Designing a minibinder for phosphoglycerate mutase

The target is the glycolytic enzyme 2,3-bisphosphoglycerate-dependent phosphoglycerate mutase: MNYLILVRHGQSRWNLENRFAGWVDVPLSEKGIQEAMDCAEELADMQLDVAFTSKLSRAQETLFLILAKQKKTGIFLHESKKRDEWSYHPERFDDSEIPIYSDEHLNERYYGKLQGQNKQEAKTVYGEEQVFIWRRSYDVQPPGGESLKDTYERTIPYFEEKIMPELEAGKNVVIAAHGNSLRSVVKYIENISDEDIPKLELATGKPLYYQFVKGKFIKEE

The starting binder has 84 residues: MSRKEKIKKVAKEVAELIRKSDSPEAVEDIFRLMENLADATKLMVLLRVKGKYKDVNQEVINEAIEEFMEYLRKKEEKEDNDDD

Computed backbone of the complex, before any changes:
């Protein structure tokens, strides 16, 4: 038995400002940093073996803070051949290290033309009804952006191909990512319907725990 | 049935309900007809009725939309509003 742990990044500066962030690199707020540190304290006594995150700085920042209280050292792995070769050391990936992988397939939903806009101002420009439909529909895209379905369709193949094998190898896995990309993971492992998934709320900085037993996930309450 | 086809079908049914009732009191019956739909789908149905069935009593459909948006606002105020 091993664990999958899902963490939505701590509050970002644009969460605080009520603005759509999506793929814009917006850092954590002061509250968001504290949320990540609280999450690190909660997870400090659980051995984490491998970590996954998005290409967006707020998720990476949250993950680095979480791993700071682990006994093993998190080692961020880059996709550049030069960085991989030049970061080599003889004991790479031994029992003292937590490899950290980043991938854009775990990035937040791309909000297209809504990115950077204040959510209340968007309601004035596009209408309150239309903004609700974009935010709470599974399969409706904002202008130039992704639906929740589009996010699911890019996130889940990565989860299956890169993350599931680590769980099958008996490792404790942490994923630090975003509200909608993590909704996709939760939808997949809990078999949540298209109609119900927009209702799922994921608190910033609060870990979700899943036991992985014989290829199946068991949610811890 | 695709979600788009379901929206078209239910919007037609709502329009017929309004034609028969032609009264703001029909709003309760509209929501009973849609009770098994997700909130976003209900809203899409109502907006389609307003936009595609302009012959039906617009006071009824506007009242239905207004009541539903108020319900959605109150629901979101009680839940965390952090969807990114």
């Amino acid at each position: 038995m091993n664990y999958l742990i899902l963490v939505r990044h701590g509050q970002s500066r644009w969460n605080l400002e009520n603005r759509f962030a999506g793929w814009v690199d917006v850092p954590l707020s002061e509250k968001g940093i504290q949320e990540a540190m609280d999450c690190a304290e909660e997870l400090a006594d659980m051995q984490l073996d491998v970590a996954f995150t998005s290409k967006l700085s707020r998720a990476q920042e949250t993950l680095f803070l979480i791993l700071a209280k682990q006994k093993k050292t998190g080692i961020f792995l880059h996709e550049s051949k030069k960085r991989d070769e030049w970061s080599y050391h003889p004991e790479r990936f031994d029992d003292s290290e937590i490899p950290i992988y980043s991938d854009e397939h775990l990035n937040e939903r791309y909000y297209g033309k809504l990115q950077g806009q204040n959510k209340q101002e968007a309601k004035t420009v596009y209408g309150e009804e239309q903004v609700f439909i974009w935010r709470r529909s599974y399969d409706v895209q904002p202008p130039g952006g992704e639906s929740l379905k589009d996010t699911y369709e890019r996130t889940i193949p990565y989860f299956e191909e890169k993350i599931m094998p680590e769980l099958e190898a008996g490792k404790n896995v942490v994923i630090a990512a975003h509200g909608n990309s993590l909704r996709s993971v939760v939808k997949y492992i809990e078999n949540i319907s298209d109609e119900d998934i927009p209702k799922l709320e994921l608190a910033t900085g609060k870990p979700l725990y899943y036991q992985f037993v014989k290829g199946k996930f068991i949610k811890e309450e | 049935m695709s979600r788009k086809e379901k929206i078209k079908k239910v919007a037609k049914e709502v329009a017929e309900l309004i034609r028969k009732s032609d009264s703001p009191e029909a709003v309760e019956d509209i929501f009973r007809l849609m009770e098994n739909l997700a909130d976003a789908t209900k809203l899409m149905v109502l907006l389609r009725v307003k936009g595609k069935y302009k012959d039906v009593n617009q006071e009824v459909i506007n009242e239905a939309i207004e009541e539903f948006m108020e319900y959605l606002r109150k629901k979101e105020e009680k839940e965390d509003n952090d969807d990114d």

The binder's third and fourth helices lie against a target helix bearing acidic E128 and E129, hydrophobic F132 and I133, and basic R135 and R136. The binder's acidic tail reaches toward target R8, Y111 and K119. However plausible they look, all structures and binding effects here are computed, not measured.

Binder A38 rests against target E195, while binder I65 grazes target E129. Does A38S with I65V reduce the binder's affinity? No, predicted affinity stays about the same, so we keep the starting design. Serine adds a hydrogen bond to target E195, perhaps merely replacing one to water, and valine remains marginal.

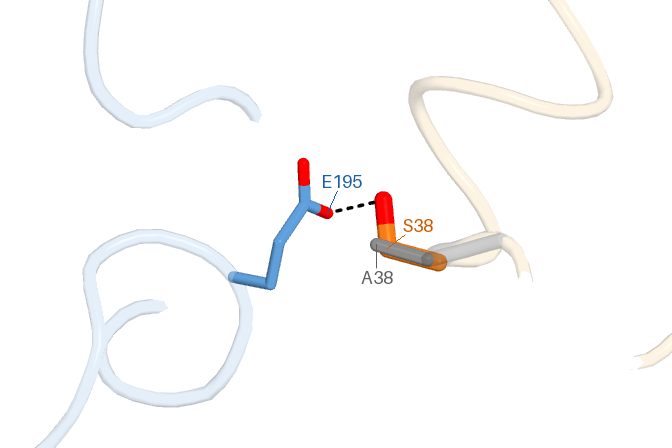
A38S beside target E195, with the old side chain gray, the new one orange and the target blue. In every panel, a dashed line is a polar contact in that particular model; the text goes by what most predictions agree on, which may be fewer bonds.

Binder E76 leans on target F132 and forms salt bridges with target R135 and R136. Does E76L impair binding? Yes, predicted binding is impaired. No reliable pose emerges, but leucine cannot pair with arginine, so the lost charge probably matters.

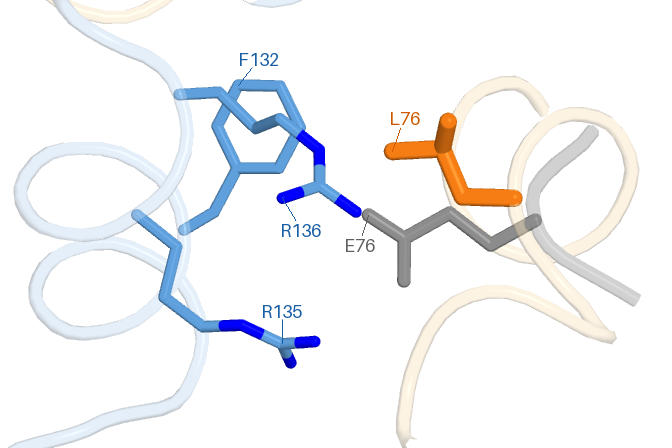
E76L with target F132, R135 and R136.

In the binder's tail, N81 brushes target R135 and R136, while D83 pairs with both and with target K119. Is a candidate carrying N81D and D83Q better, worse or the same? About the same, by prediction. Binder D81 now pairs with target R135, and binder Q83 hydrogen-bonds to target R183 and the backbone of target L202. These gains may offset the lost salt bridges.

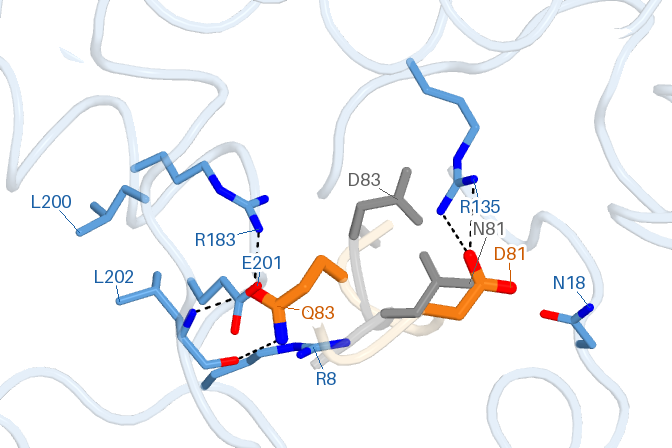
N81D and D83Q with target residues including R135, R183, E201 and L202.

Binder R3 pairs with target D139, and binder D80 has no lasting partner. Would ordering R3Y with D80R give us a better binder? No, a far worse one is predicted, with no dependable pose. Losing the salt bridge could hurt, as could adding positive charge near a basic surface, but this candidate cannot separate the two.

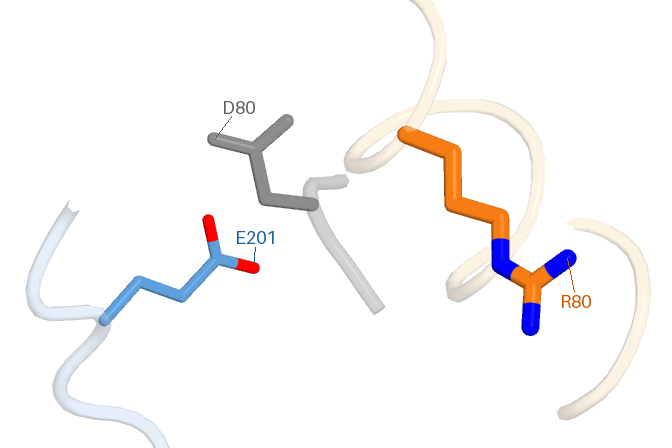
D80R near target E201, with the variant laid onto the earlier design's pose.

Binder A40 nestles against target R136 and S137, while binder D84 pairs with target R8 and touches target Y111. Is binding preserved with A40K and D84E? No, predicted binding falls sharply, and the binder's placement becomes uncertain. A long, positive lysine may fit poorly beside an arginine, though either mutation could be responsible.

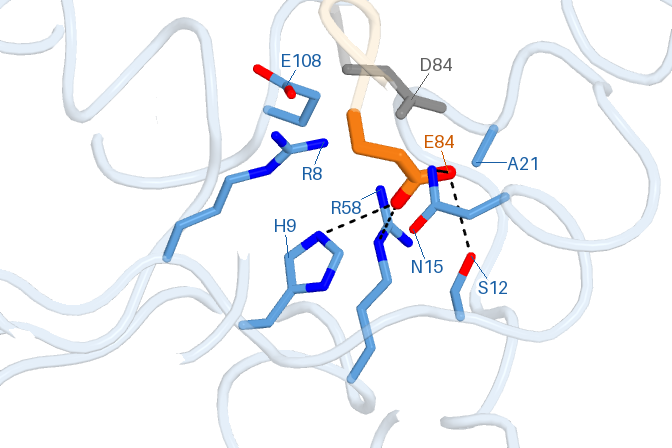
D84E with target residues including R8, H9 and R58.

Binder N81, as we saw, only skims target R135 and R136. Does N81G favour or disfavour binding? It is predicted to do neither. The glycine makes a backbone hydrogen bond to target R8, and the asparagine side chain appears dispensable.

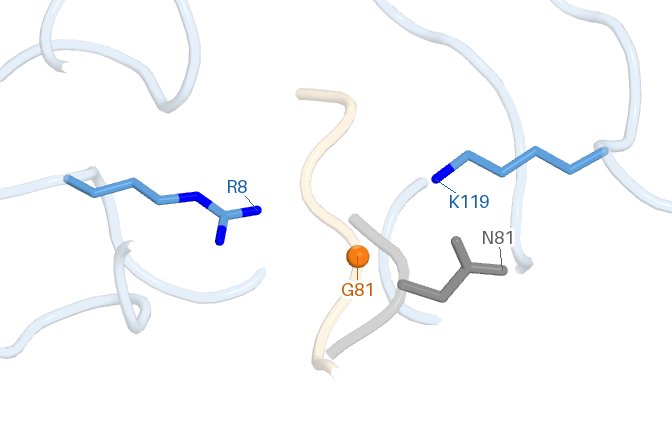
N81G with target R8 and K119, the old binder laid onto the new pose.

Binder D80 holds nothing steadily. Does D80N reduce affinity? No, computed affinity is essentially unchanged. Asparagine just reaches target R8 and E201, while binder I65 and D83 settle against target E129 and R135, respectively. The charge at position 80 seems unnecessary.

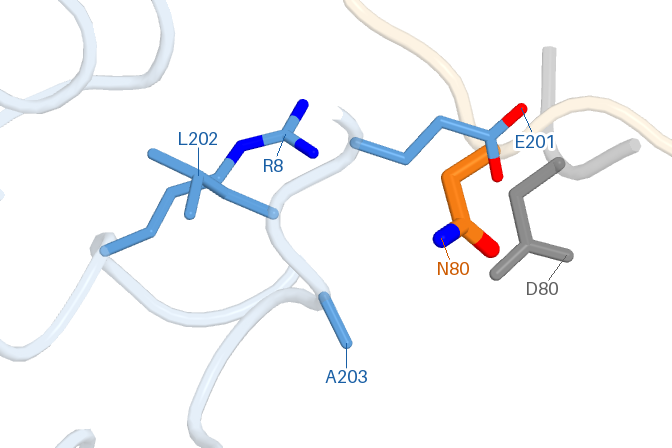
D80N with target R8, E201, L202 and A203.

L47, on the binder's third helix, lies against target E129. Does L47A impair binding? Yes, modelled binding is weaker, with no trustworthy pose. Leucine probably covers the nonpolar stem of that glutamate, which alanine is too short to reach.

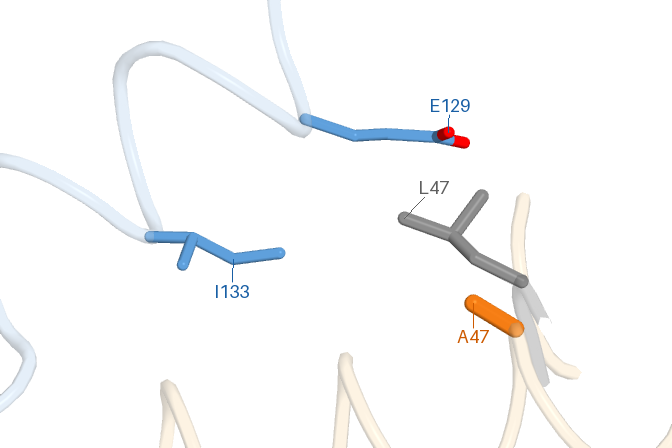
L47A with target E129 and I133.

Return to binder D84, beside target R8 and Y111. Is D84E alone better, worse or the same as the best design so far? About the same, as computed. Glutamate retains target Y111, shifts its salt bridge to target R58 and bonds backbone to backbone with target G179. This tolerance points to A40K as the likely problem in the earlier pair.

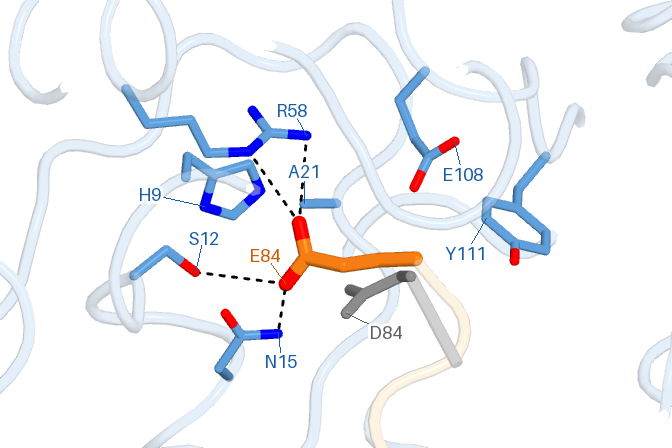
D84E with target residues including R58, E108 and Y111.

Binder A38 sits in a loop against target E195. Would ordering A38S alone give us a better binder? No, we expect an equivalent one. Both its side chain and backbone hydrogen-bond to target E195, and binder D84 gains links to target R8 and R58. Extra polar contacts may only repay the cost of shedding water.

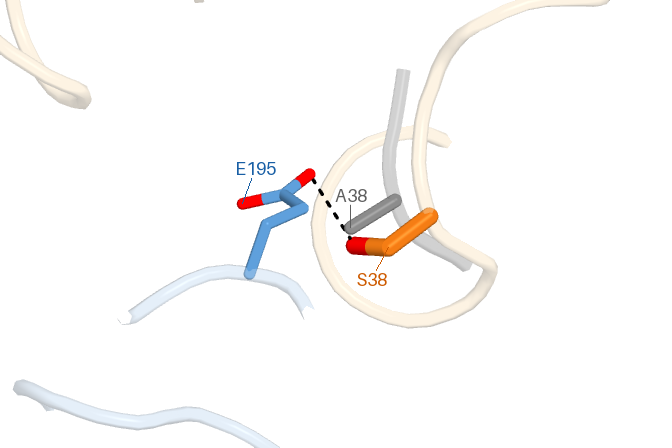
A38S beside target E195.

K6, on the binder's first helix, has no regular target contact. Is binding preserved with K6N? Yes, predicted binding is essentially preserved, probably because asparagine also stays out of the interface. The tail picks up contacts with target N18, A21 and R135 to no evident benefit. The starting sequence remains the best design so far.

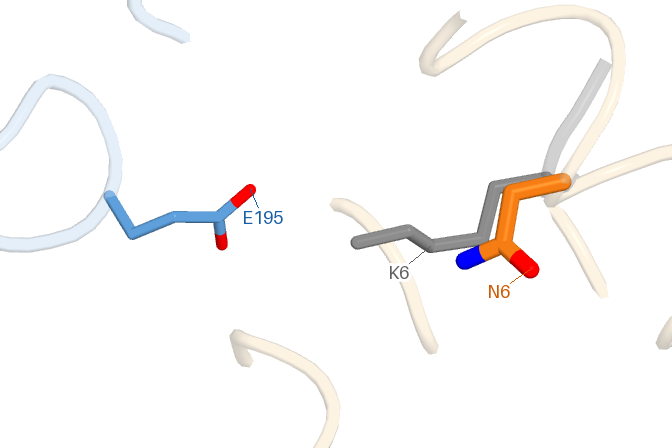
K6N with target E195.

Binder E79 sits near target E201, another negative charge. Does E79R favour or disfavour binding? It favours predicted binding, and we carry it forward. Arginine lies along target R136, K199 and E201 and hydrogen-bonds to the backbone of target P198. Relief of the acid repulsion and the added packing apparently outweigh its closeness to positive target R136 and R183, and the loss of binder E76's bridge to target R135.

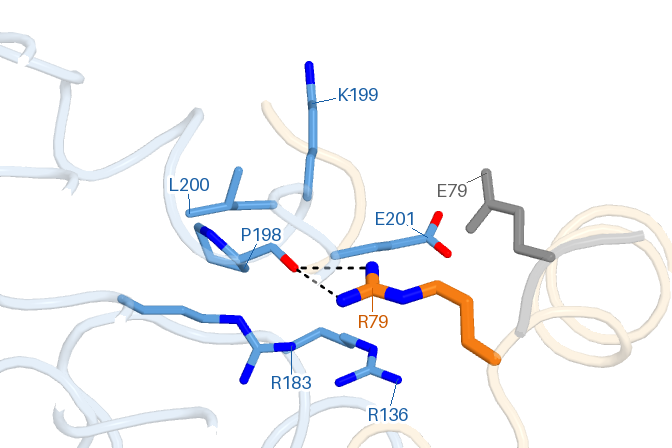
E79R with target residues including R136, R183, P198 and E201, the old binder laid onto the new pose.

In this design, binder M44 touches target I133. Does M44R reduce affinity? No, it raises predicted affinity, and we keep it too. Arginine contacts target I133 and V140 and pairs with target D139, while binder R3 gains salt bridges to target D194 and E195. A long carbon stem with a charged tip likely suits this hydrophobic patch with an acidic rim.

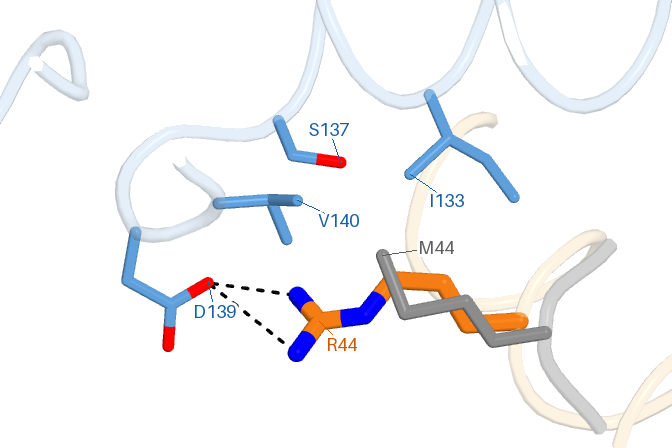
M44R with target I133, S137, D139 and V140.

Next door, binder L43 fits among target E129, F132 and I133. Does L43A impair binding? Yes, predicted binding is severely impaired. Alanine retains only target I133, and binder T41, R79 and D84 lose hydrogen bonds. The likely cause is a central cavity that new packing by binder L47 and I65 cannot make up for.

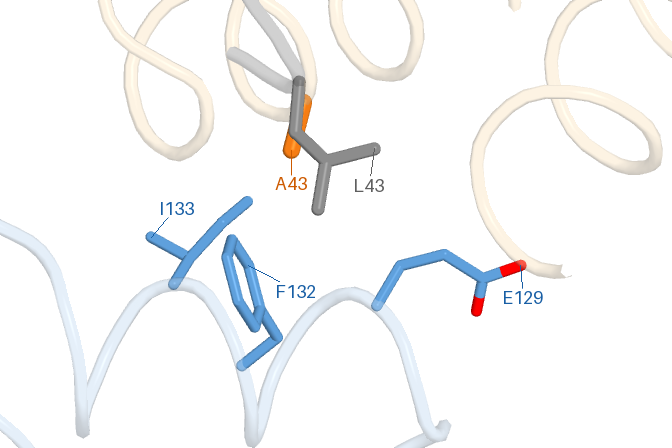
L43A with target E129, F132 and I133.

In the best design so far, binder D80 contacts target N18 and K119 and pairs with target R135, while binder N81 meets target R8 and N15. Is a candidate with D80T and N81T better, worse or the same? Better, by prediction, so both mutations stay. Each threonine hydrogen-bonds to target E201 through side chain and backbone, and binder T81 also rests on target L202 and A203. Binder D82 gains links to target R8 and K119, and binder D83 to target R183, though binder T41 and R79 lose some contacts. The tail seems better seated, but neither mutation can take sole credit.

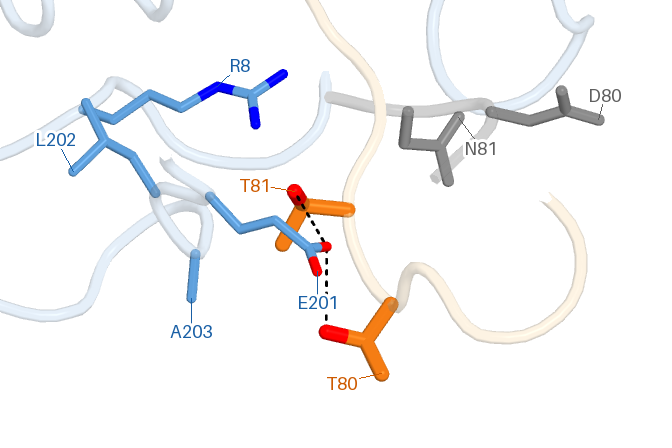
D80T and N81T with target R8, E201, L202 and A203, the old binder laid onto the new pose.

Binder G51 and E70 lie in helices, without steady target partners. Would ordering G51E with E70K give us a better binder? No, an equivalent one is predicted, and we leave both behind. Neither new residue engages the target, which probably explains the tie, although binder L47 slips off target E129.

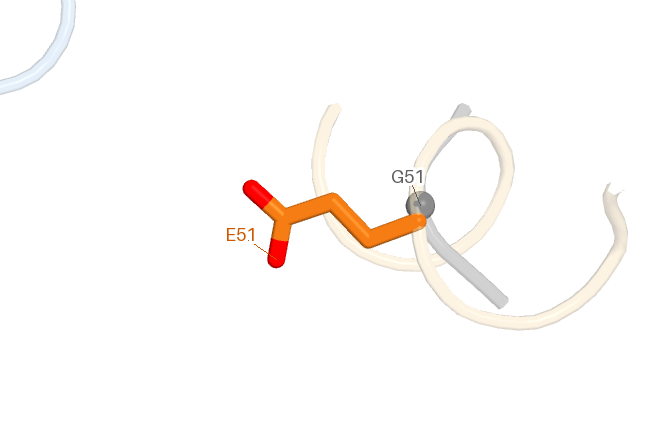
G51E, with no target residue close enough to draw.

Binder A38 still touches target E195, and binder R44 spans target I133, V140 and D139. Is binding preserved with A38M and R44L? No, predicted binding is greatly reduced. Methionine keeps target E195, but leucine holds only target I133. Binder R3 loses its bridges to target D194 and E195, and binder A40 leaves target R136. Lost charge pairing is a plausible cause, though methionine's bulk may contribute.

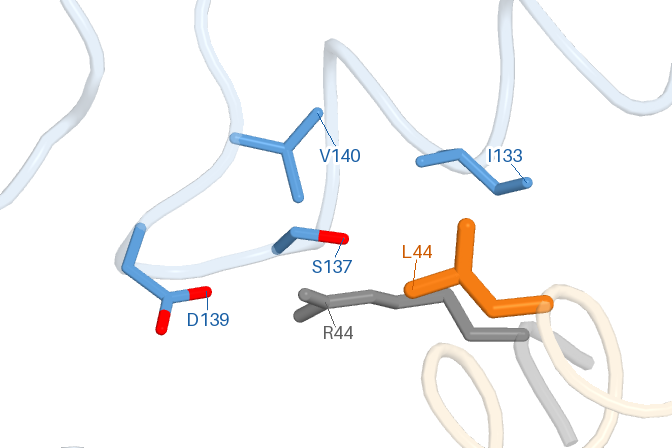
R44L with target I133, S137, D139 and V140.

The best design overall carries M44R, E79R, D80T and N81T, has a confidently modelled interface, and is predicted to bind far better than the start: MSRKEKIKKVAKEVAELIRKSDSPEAVEDIFRLMENLADATKLRVLLRVKGKYKDVNQEVINEAIEEFMEYLRKKEEKRTTDDD

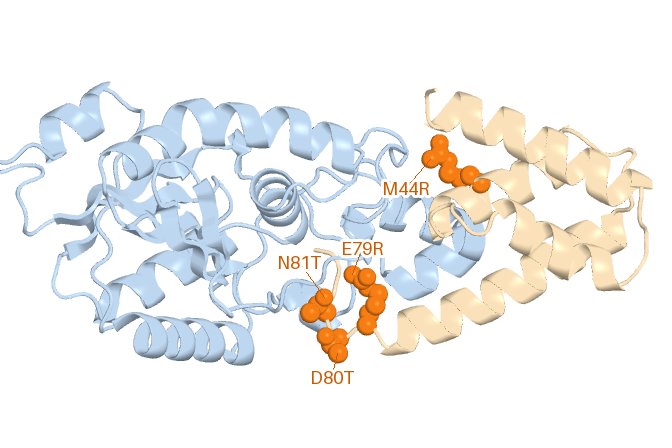
The final complex, target pale blue and binder pale orange, with side chains that differ from the start as orange spheres.

So what does this target want from a binder? The predictions favour large hydrophobic side chains at binder positions 43 and 47, against the target helix around E129, F132 and I133, and probably a small one at 40. Around that core they favour matched charges: binder E76 beside target R136, binder R44 beside target D139, binder R79 near target E201, and probably binder R3 among target D139, D194 and E195. In the tail, they favour threonines together at 80 and 81, followed by acidic residues facing the target's basic pocket. They argue against trimming the leucines or making position 76 hydrophobic and, less certainly, against lysine at 40 or removing the arginines at 3 and 44.